Designing a minibinder against a C-deglycosylation enzyme beta subunit

How can a small helical protein grip a surface made mostly of loops? This site, on the beta subunit of a C-deglycosylation enzyme from Bacillota, mixes methionines and aromatic rings with arginines and accessible backbone. A binder has to cover the nonpolar parts without leaving polar groups buried and unpaired. Every gain, loss or lack of change described here, like every structure, is computed rather than measured.

Target sequence, which may be one domain of the subunit: MGFAMRMNFVDVVVDDSLKNYHVDGKNMGYQFDIRLSYYRGHFLSVIDEFAVKVDGFEVPSERIKFCLNGKEFSPVEFDKCYTEFWQAIKPATIRVCFPGGLPKGEHDIDVVLFFRSPYMPIGPDHQYMPVDSCGSKRLTITD

Starting binder, 63 residues: HRERIIRRYPRRLEGFTEEDIDEFVQFYEQLEKANEEYPMSEEDFEEFVLDFLEEFAEFLARR

The predicted pose of the binder on its target:
Amino acid sequence: MGFAMRMNFVDVVVDDSLKNYHVDGKNMGYQFDIRLSYYRGHFLSVIDEFAVKVDGFEVPSERIKFCLNGKEFSPVEFDKCYTEFWQAIKPATIRVCFPGGLPKGEHDIDVVLFFRSPYMPIGPDHQYMPVDSCGSKRLTITD
Amino acid sequence: HRERIIRRYPRRLEGFTEEDIDEFVQFYEQLEKANEEYPMSEEDFEEFVLDFLEEFAEFLARR
Repeated sequence: MGFAMRMNFVDVVVDDSLKNYHVDGKNMGYQFDIRLSYYRGHFLSVIDEFAVKVDGFEVPSERIKFCLNGKEFSPVEFDKCYTEFWQAIKPATIRVCFPGGLPKGEHDIDVVLFFRSPYMPIGPDHQYMPVDSCGSKRLTITD
Repeated sequence: HRERIIRRYPRRLEGFTEEDIDEFVQFYEQLEKANEEYPMSEEDFEEFVLDFLEEFAEFLARR
């Protein structure tokens, strides 16, 4: 509810990254890439909030795999991922289980991402600085 | 106010574009807002600013 730091020098949702994916020849869903909007990396365990909407519909977290460094994580596991580092500028892939995928054409991607910066402890309880890394972009499925 | 902030760090801002300086000023102003909600010592505030300037310079070199 209160203040969150917002920086604008990184584009969160990666251009041209939306595509359907297939497993054993079956279209099992879609994916897109995101980056932190921040000047340095952080561990996944400092993420406070992560949510995805596509075309205005919230994607249940059970359908999301957060893919980083060749590994996959469920968003509900982030608070336990205190050894998994998300480097600045490096994209993570958001993979969504949605059999049949998205139809060809434009789709609106909205990402809610808030985290705490461990580099700026503030206040009496060693609260870390809240950071707003949300992003939105219209992307296209071409095939 | 932008000019007052910039004058405090003349050497550290050498080589920054105007766009990069604007990003720093935005960070500084947001840190001031954070300080209103969660007061910090002058030492902590300055430490966060200097750490940002160092890390932001490295970030810009990598982009």

The binder faces the target with its second and third helices. Each trial applies one or more mutations to the incumbent, the best design so far, and is judged against it. Mutations always refer to the binder.

1. F52E replaces a phenylalanine in helix 3 that rests against the target's Met7 and Tyr39. The mutation is expected to reduce affinity, and the starting design remains the incumbent. The mutant cannot be placed on the target with confidence, so its contacts are unknown. A carboxylate probably pays to shed water in this nonpolar spot while offering little of the ring's surface.

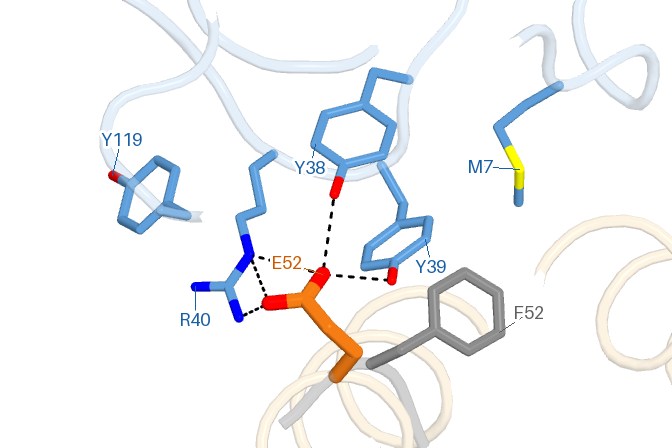
F52E near target Met7, Tyr39 and Arg40, with the old side chain in gray, the new one in orange and target residues in blue. These views use one predicted model apiece and draw its polar contacts as dashes; the text counts only contacts that most of the models share.

2. F16I changes a loop residue that has no lasting contact with the target. The result is a predicted gain, and the mutation is carried forward. Ile16 also stays off the target, but the interface shifts: binder Gln26 now meets target Met7 and hydrogen-bonds to the Asn8 backbone, and binder Phe27 reaches target Tyr39. Binder Phe52 leaves target Met7, and binder Phe56 leaves target Phe9. The effect seems indirect, perhaps through how the helices settle.

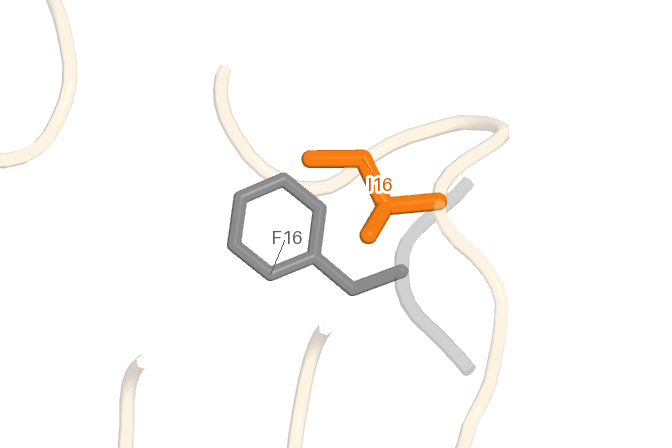
F16I, with no target residue near enough to be drawn.

3. F27Y and F52Y add a hydroxyl to each of two rings. Phe27, in helix 2, lies against target Met5, Met7, Tyr39 and Met120, while Phe52 now touches target Phe9 and Tyr39. The pair is predicted to impair binding and is dropped. Tyr27 loses Met120 and Tyr52 loses Phe9. Binder Asp51 gains a hydrogen bond to target Tyr39, but binder Gln26 loses its backbone bond. Hydroxyls may fit poorly in these hydrophobic surroundings, though either mutation could be responsible.

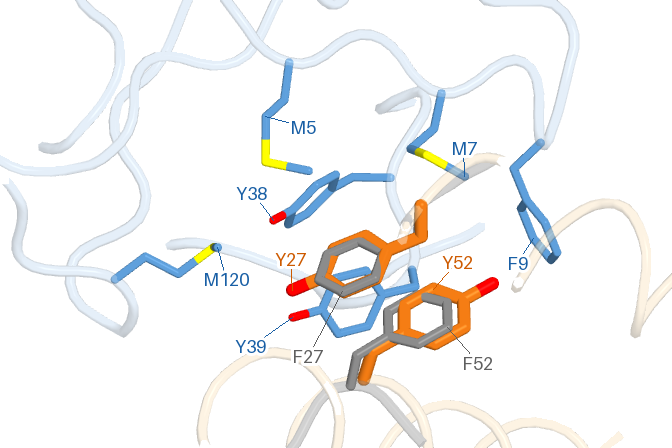
F27Y and F52Y among target Met5, Met7, Phe9, Tyr39 and Met120.

4. Q30W and F48W introduce two tryptophans. Gln30, in helix 2, runs along target Met5, Arg6 and Met7 and hydrogen-bonds to the Arg6 backbone. Phe48, in helix 3, covers target Met120 and Pro121. By the model, this variant is far less likely to bind, so the incumbent stands. No reliable bound arrangement emerges. Crowding by either indole, or removal of the glutamine amide, is a plausible cause.

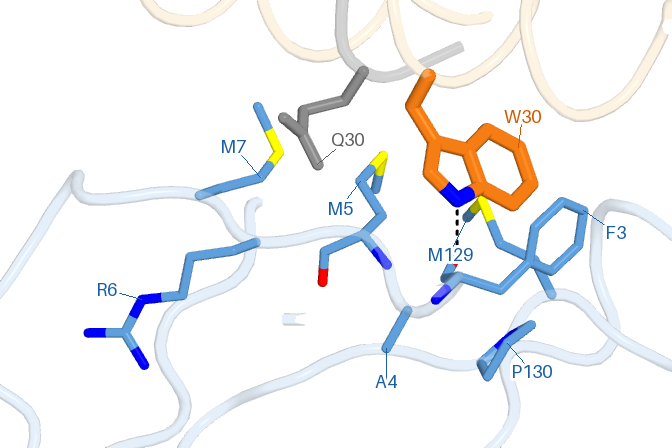
Q30W beside target Phe3, Met5, Arg6 and Met7.

5. A34H enlarges a helix 2 alanine that touches target Phe3 and Met129, and F52L removes the ring next to target Phe9 and Tyr39. A large predicted loss follows, and neither is kept. The binder's position becomes uncertain. Histidine may be too bulky and polar for the alanine's niche, or leucine may be a poor substitute for a flat ring.

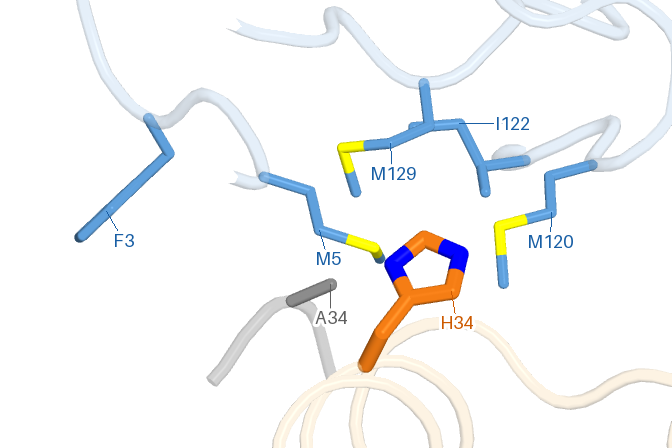
A34H near target Phe3, Met5 and Met129.

6. N35S alters a helix 2 residue that does not engage the target, and R62L alters a helix 3 residue that grazes target Ile89. Together they are expected to enhance affinity, and both join the incumbent. Ser35 remains off the target, while Leu62 brushes target Ala88 and Ile89. Binder Leu31 and Ala34 gain contact with target Met5, and binder Tyr38 with target Met129, although binder Phe27 lets go of target Tyr39. Closer seating of helix 2 may explain the gain, but neither mutation can be credited alone.

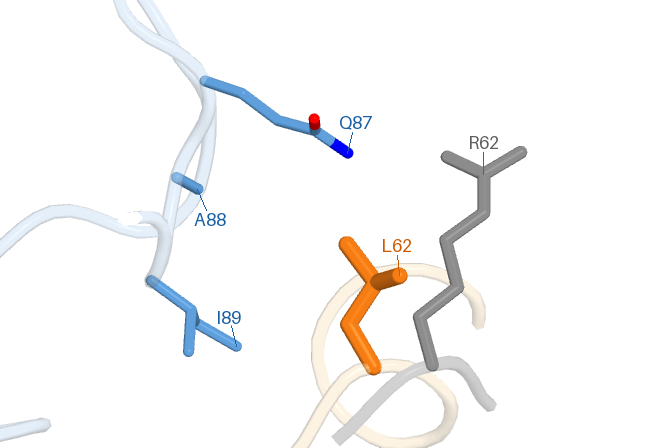
R62L beside target Gln87, Ala88 and Ile89.

7. Q26R replaces the helix 2 glutamine bonded to the target's Asn8 backbone, and F59Y modifies a helix 3 ring set among target Phe9, Tyr39 and Ile89. Binding is predicted to be impaired, and the pair is set aside. Tyr59 keeps the same neighbours, but Arg26 only skims Asn8, and binder Arg63 loses its hydrogen bond to the target's Phe9 backbone. The missing backbone bonds are a likely cost.

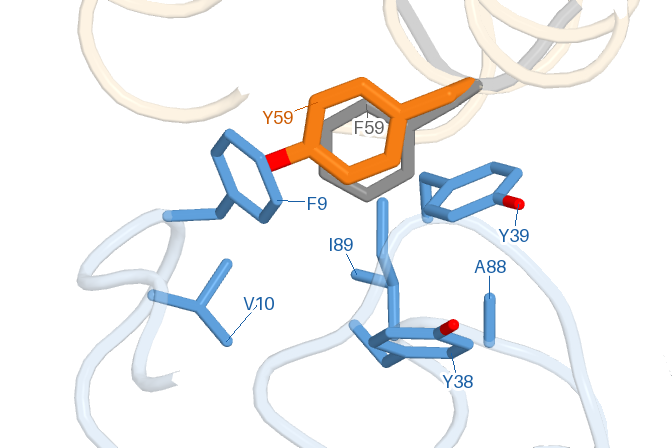
F59Y among target Phe9, Tyr39 and Ile89.

8. F52E is applied to the current incumbent, where Phe52 leans on target Phe9 and Tyr39. It is expected to reduce affinity greatly and is rejected. The complex has no trustworthy geometry, consistent with a charge being unwelcome beside these aromatic rings.

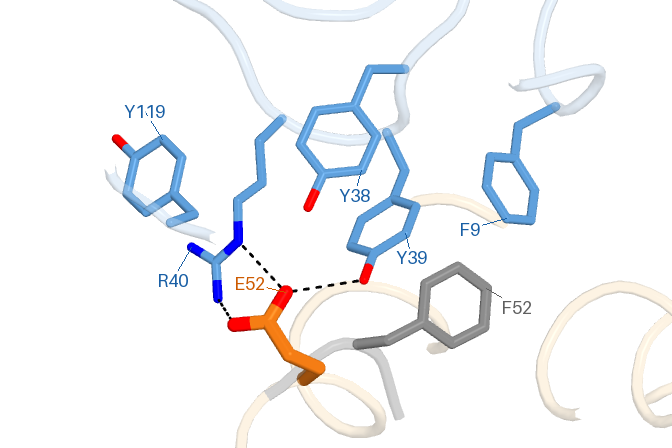
F52E near target Phe9, Tyr39 and Arg40.

9. E36T removes a charge from helix 2, at a position without a regular partner on the target. Predicted binding is essentially unchanged, so the incumbent keeps Glu36. Threonine finds no partner either, which probably explains why the exchange matters so little.

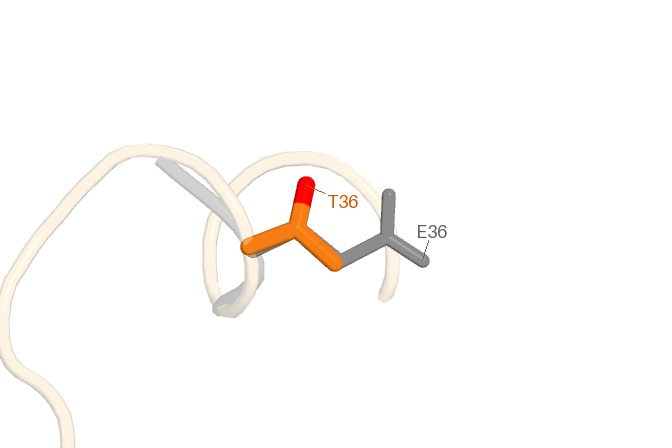
E36T, with no target residue within drawing range.

10. F27M replaces the ring lying against target Met5, Met7 and Met120. E55G removes a helix 3 side chain that contacts target Tyr39 and forms a salt bridge with target Arg40. The predicted loss is large, and both are discarded. Met27 misses Met120, Gly55 hardly reaches either former partner, and helix 2 gives up contacts with target Phe3, Met5 and Asn8. Reduced packing, the lost salt bridge and glycine's tendency to loosen helices could all contribute.

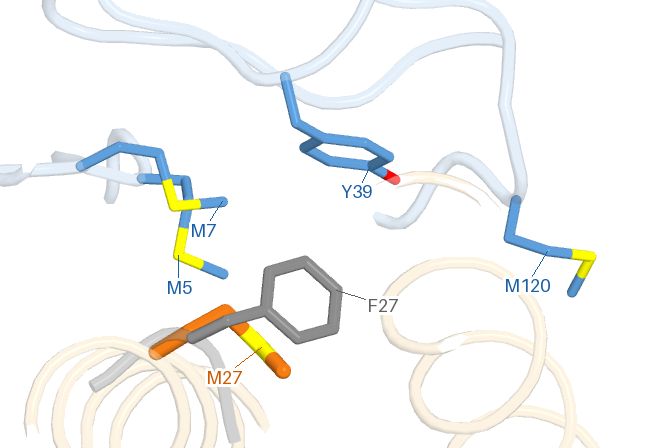
F27M among target Met5, Met7, Tyr39 and Met120.

11. H1S, at the binder's N terminus, is combined with E36T. Neither original residue holds a contact with the target. This design is more likely to bind, by the model, and becomes the incumbent. The new residues also stay clear of the target, so contacts do not explain the gain. Since E36T alone is neutral, the benefit presumably comes from H1S or from the combination.

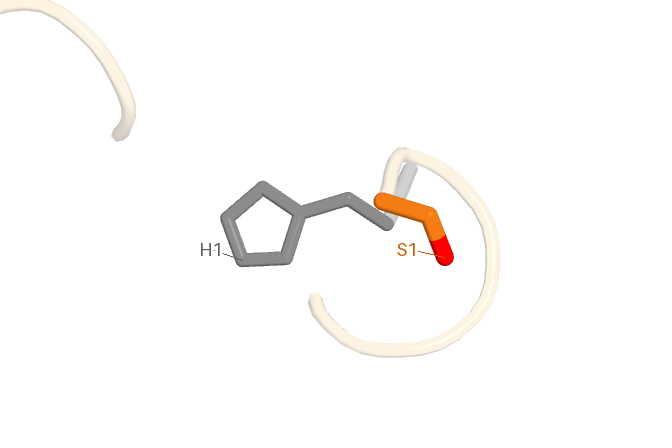
H1S, with no target residue close enough to show.

12. F48Y adds a hydroxyl to the ring over target Met120 and Pro121, and F59S removes the ring amid target Phe9, Tyr39 and Ile89. The pair is expected to reduce affinity and is not retained. Tyr48 keeps its packing and hydrogen-bonds to the Pro121 backbone, while Ser59 bonds to the Tyr39 backbone. These new bonds apparently fail to repay the hydrophobic contact lost at position 59, though neither mutation is tested alone.

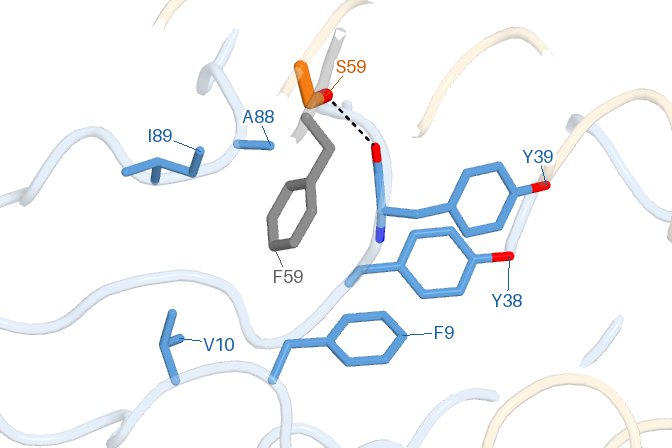
F59S near target Phe9, Tyr39 and Ile89.

13. F52E is made in the updated incumbent, with Phe52 still against target Phe9 and Tyr39. The outcome is a large predicted loss, and phenylalanine stays. Again there is no dependable bound structure, presumably because of the same mismatch between a charge and a nonpolar surface.

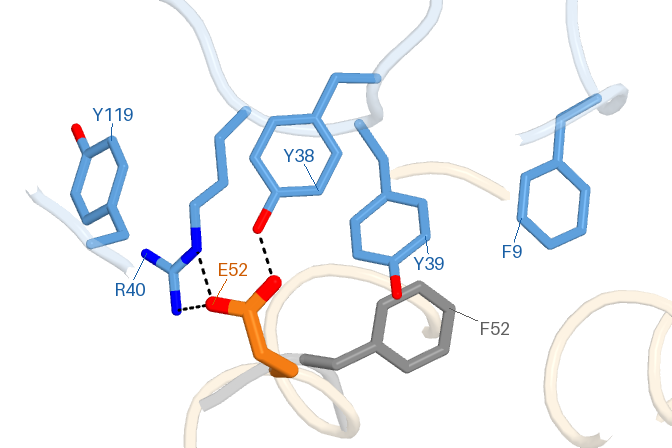
F52E beside target Phe9, Tyr39 and Tyr119.

14. I21V shortens a helix 2 residue that lies outside the interface. By the model, the variant is about as likely to bind as the incumbent, which retains Ile21. Valine also sits apart from the target, and the binder seems to tolerate one carbon fewer here.

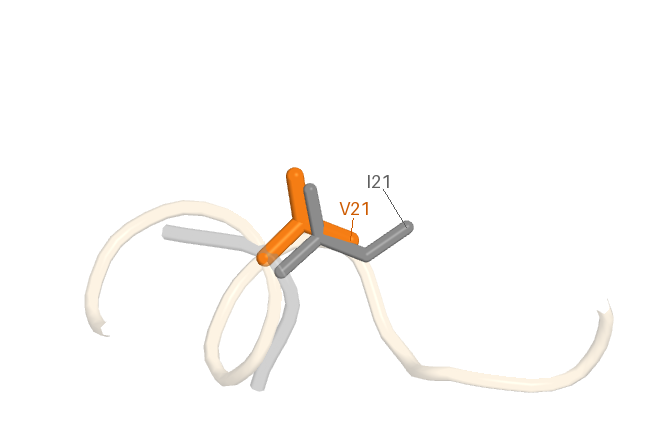
I21V, with no target residue near enough to appear.

15. F52E is paired with A57S, also in helix 3. Phe52 touches target Phe9 and Tyr39, whereas Ala57 has no consistent target neighbour. The combination is predicted to impair binding severely and is dropped. Its placement on the target is unresolved. F52E alone gives a large predicted loss in this incumbent, and serine evidently offers no rescue.

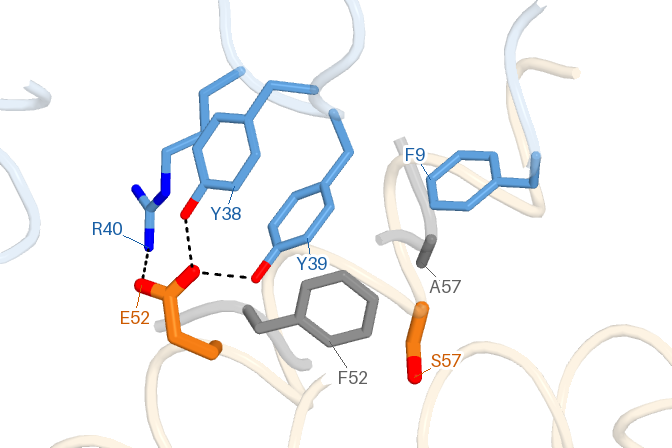
F52E and A57S, with target Phe9, Tyr39 and Arg40.

16. A34L and E37W add bulk to helix 2, where Ala34 nestles among target Phe3, Met5 and Met129 and Glu37 touches the same Phe3. The model makes this design much less likely to bind, and the incumbent holds. Leu34 trades target Met5 for Ile122, and Trp37 stays on Phe3. Binder Tyr38 loses its hydrogen bond to the Phe3 backbone and its packing against Phe3 and Met129, suggesting that the added bulk displaces it.

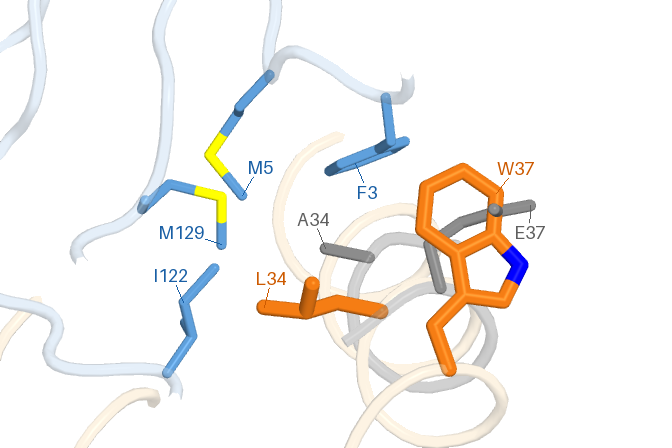
A34L and E37W near target Phe3, Met5, Ile122 and Met129.

17. F48V puts a small branched side chain in place of the ring spanning target Met120 and Pro121. This single mutation is expected to reduce affinity sharply and is rejected. Val48 reaches only Met120. New contacts form with target Ile122, Gly123 and His126, but helix 2 loses some with target Phe3 and Met5. The ring probably both covers the proline and props the binder in its orientation.

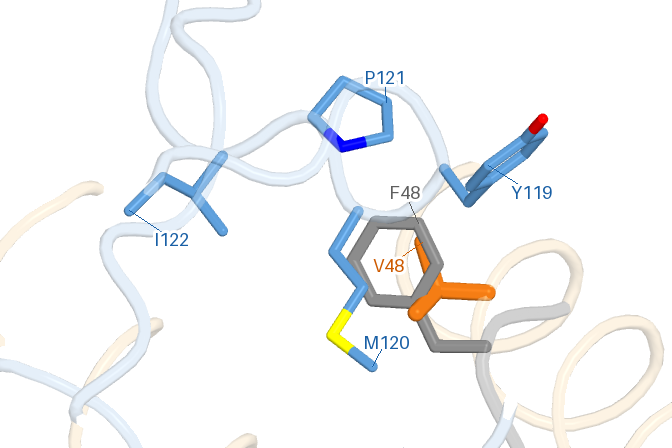
F48V beside target Tyr119, Met120, Pro121 and Ile122.

18. D51S changes a helix 3 aspartate that hydrogen-bonds to target Tyr39 and forms a salt bridge with target Arg40. R63W changes the terminal arginine, which bonds to the target's Phe9 backbone and touches its Ile89. The result is a predicted loss, so neither is adopted. Ser51 makes only glancing contact with Arg40, and Trp63 lies against target Val10 and Ile89 without the backbone bond. Added nonpolar contact seems not to make up for the polar links removed.

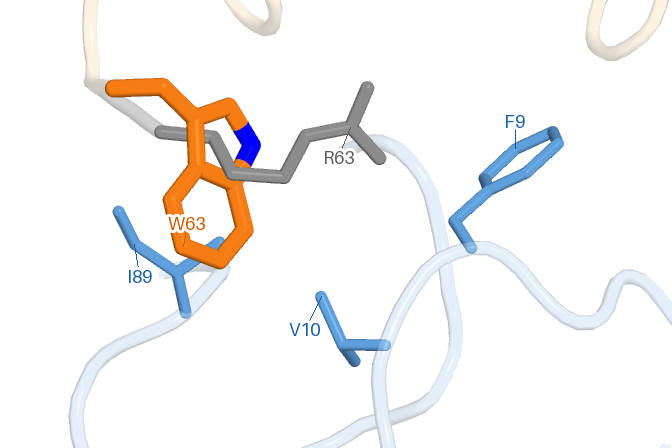
R63W near target Phe9, Val10 and Ile89.

19. L31F enlarges a helix 2 leucine that touches target Met5, and R63K replaces the arginine that meets the target's Phe9 backbone and Ile89. They are predicted to impair binding greatly, and the incumbent is kept. Phe31 reaches target Met129 as well as Met5, but binder Ala34 loses both, and binder Lys33 leaves target Phe3. Lys63 lacks the backbone bond and scarcely meets Ile89. The ring may wedge helix 2 away, and lysine may be unable to mimic arginine's bonding geometry.

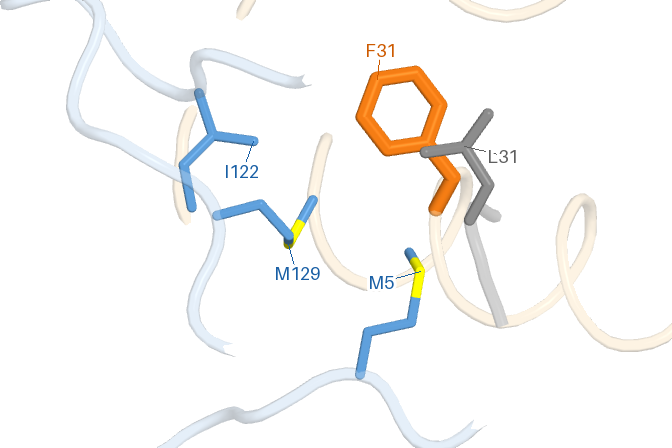
L31F near target Met5, Ile122 and Met129.

The best design overall is the one from trial 11, carrying H1S, F16I, N35S, E36T and R62L. It shows a large predicted gain over the start, and its interface is modelled with confidence.

Final sequence: SRERIIRRYPRRLEGITEEDIDEFVQFYEQLEKASTEYPMSEEDFEEFVLDFLEEFAEFLALR

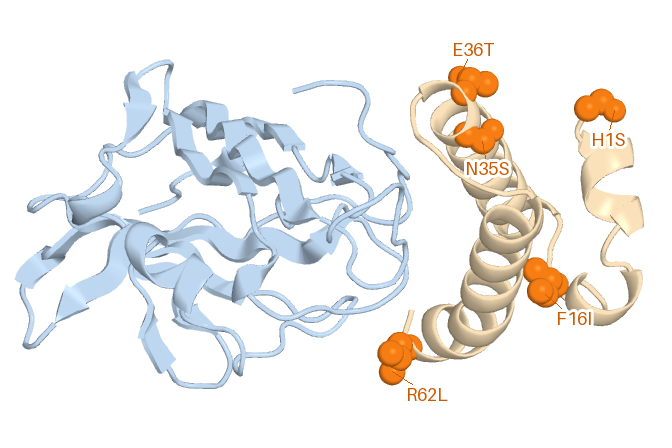
The whole final complex, with the target in pale blue, the binder in pale orange and side chains that differ from the start as orange spheres.

The predictions favor a binder with a hydrophobic face built from phenylalanines: Phe27 against target Met5, Met7 and Met120, Phe48 over target Met120 and Pro121, and Phe52 and Phe59 against target Phe9 and Tyr39. Near the target's Phe3, Met5 and Met129, they favor leucine at binder position 31 and a small alanine at 34, which appear to leave room for the binder's Tyr38.

Around that face, the preferred polar residues have specific partners. Binder Gln26, Gln30, Tyr38 and Arg63 hydrogen-bond to the target backbone at Asn8, Arg6, Phe3 and Phe9, respectively, and the acidic Asp51 and Glu55 of the binder pair with target Arg40.

The clearest things to avoid are a negative charge at binder position 52 and a small side chain such as valine at 48. Paired mutations argue, less directly, against extra bulk on the contact face of helix 2, hydroxyls on the central rings and removal of the polar links. The predicted gains all come from mutations outside the interface or at its rim, so the predictions favor preserving the central contacts and varying the residues beyond them.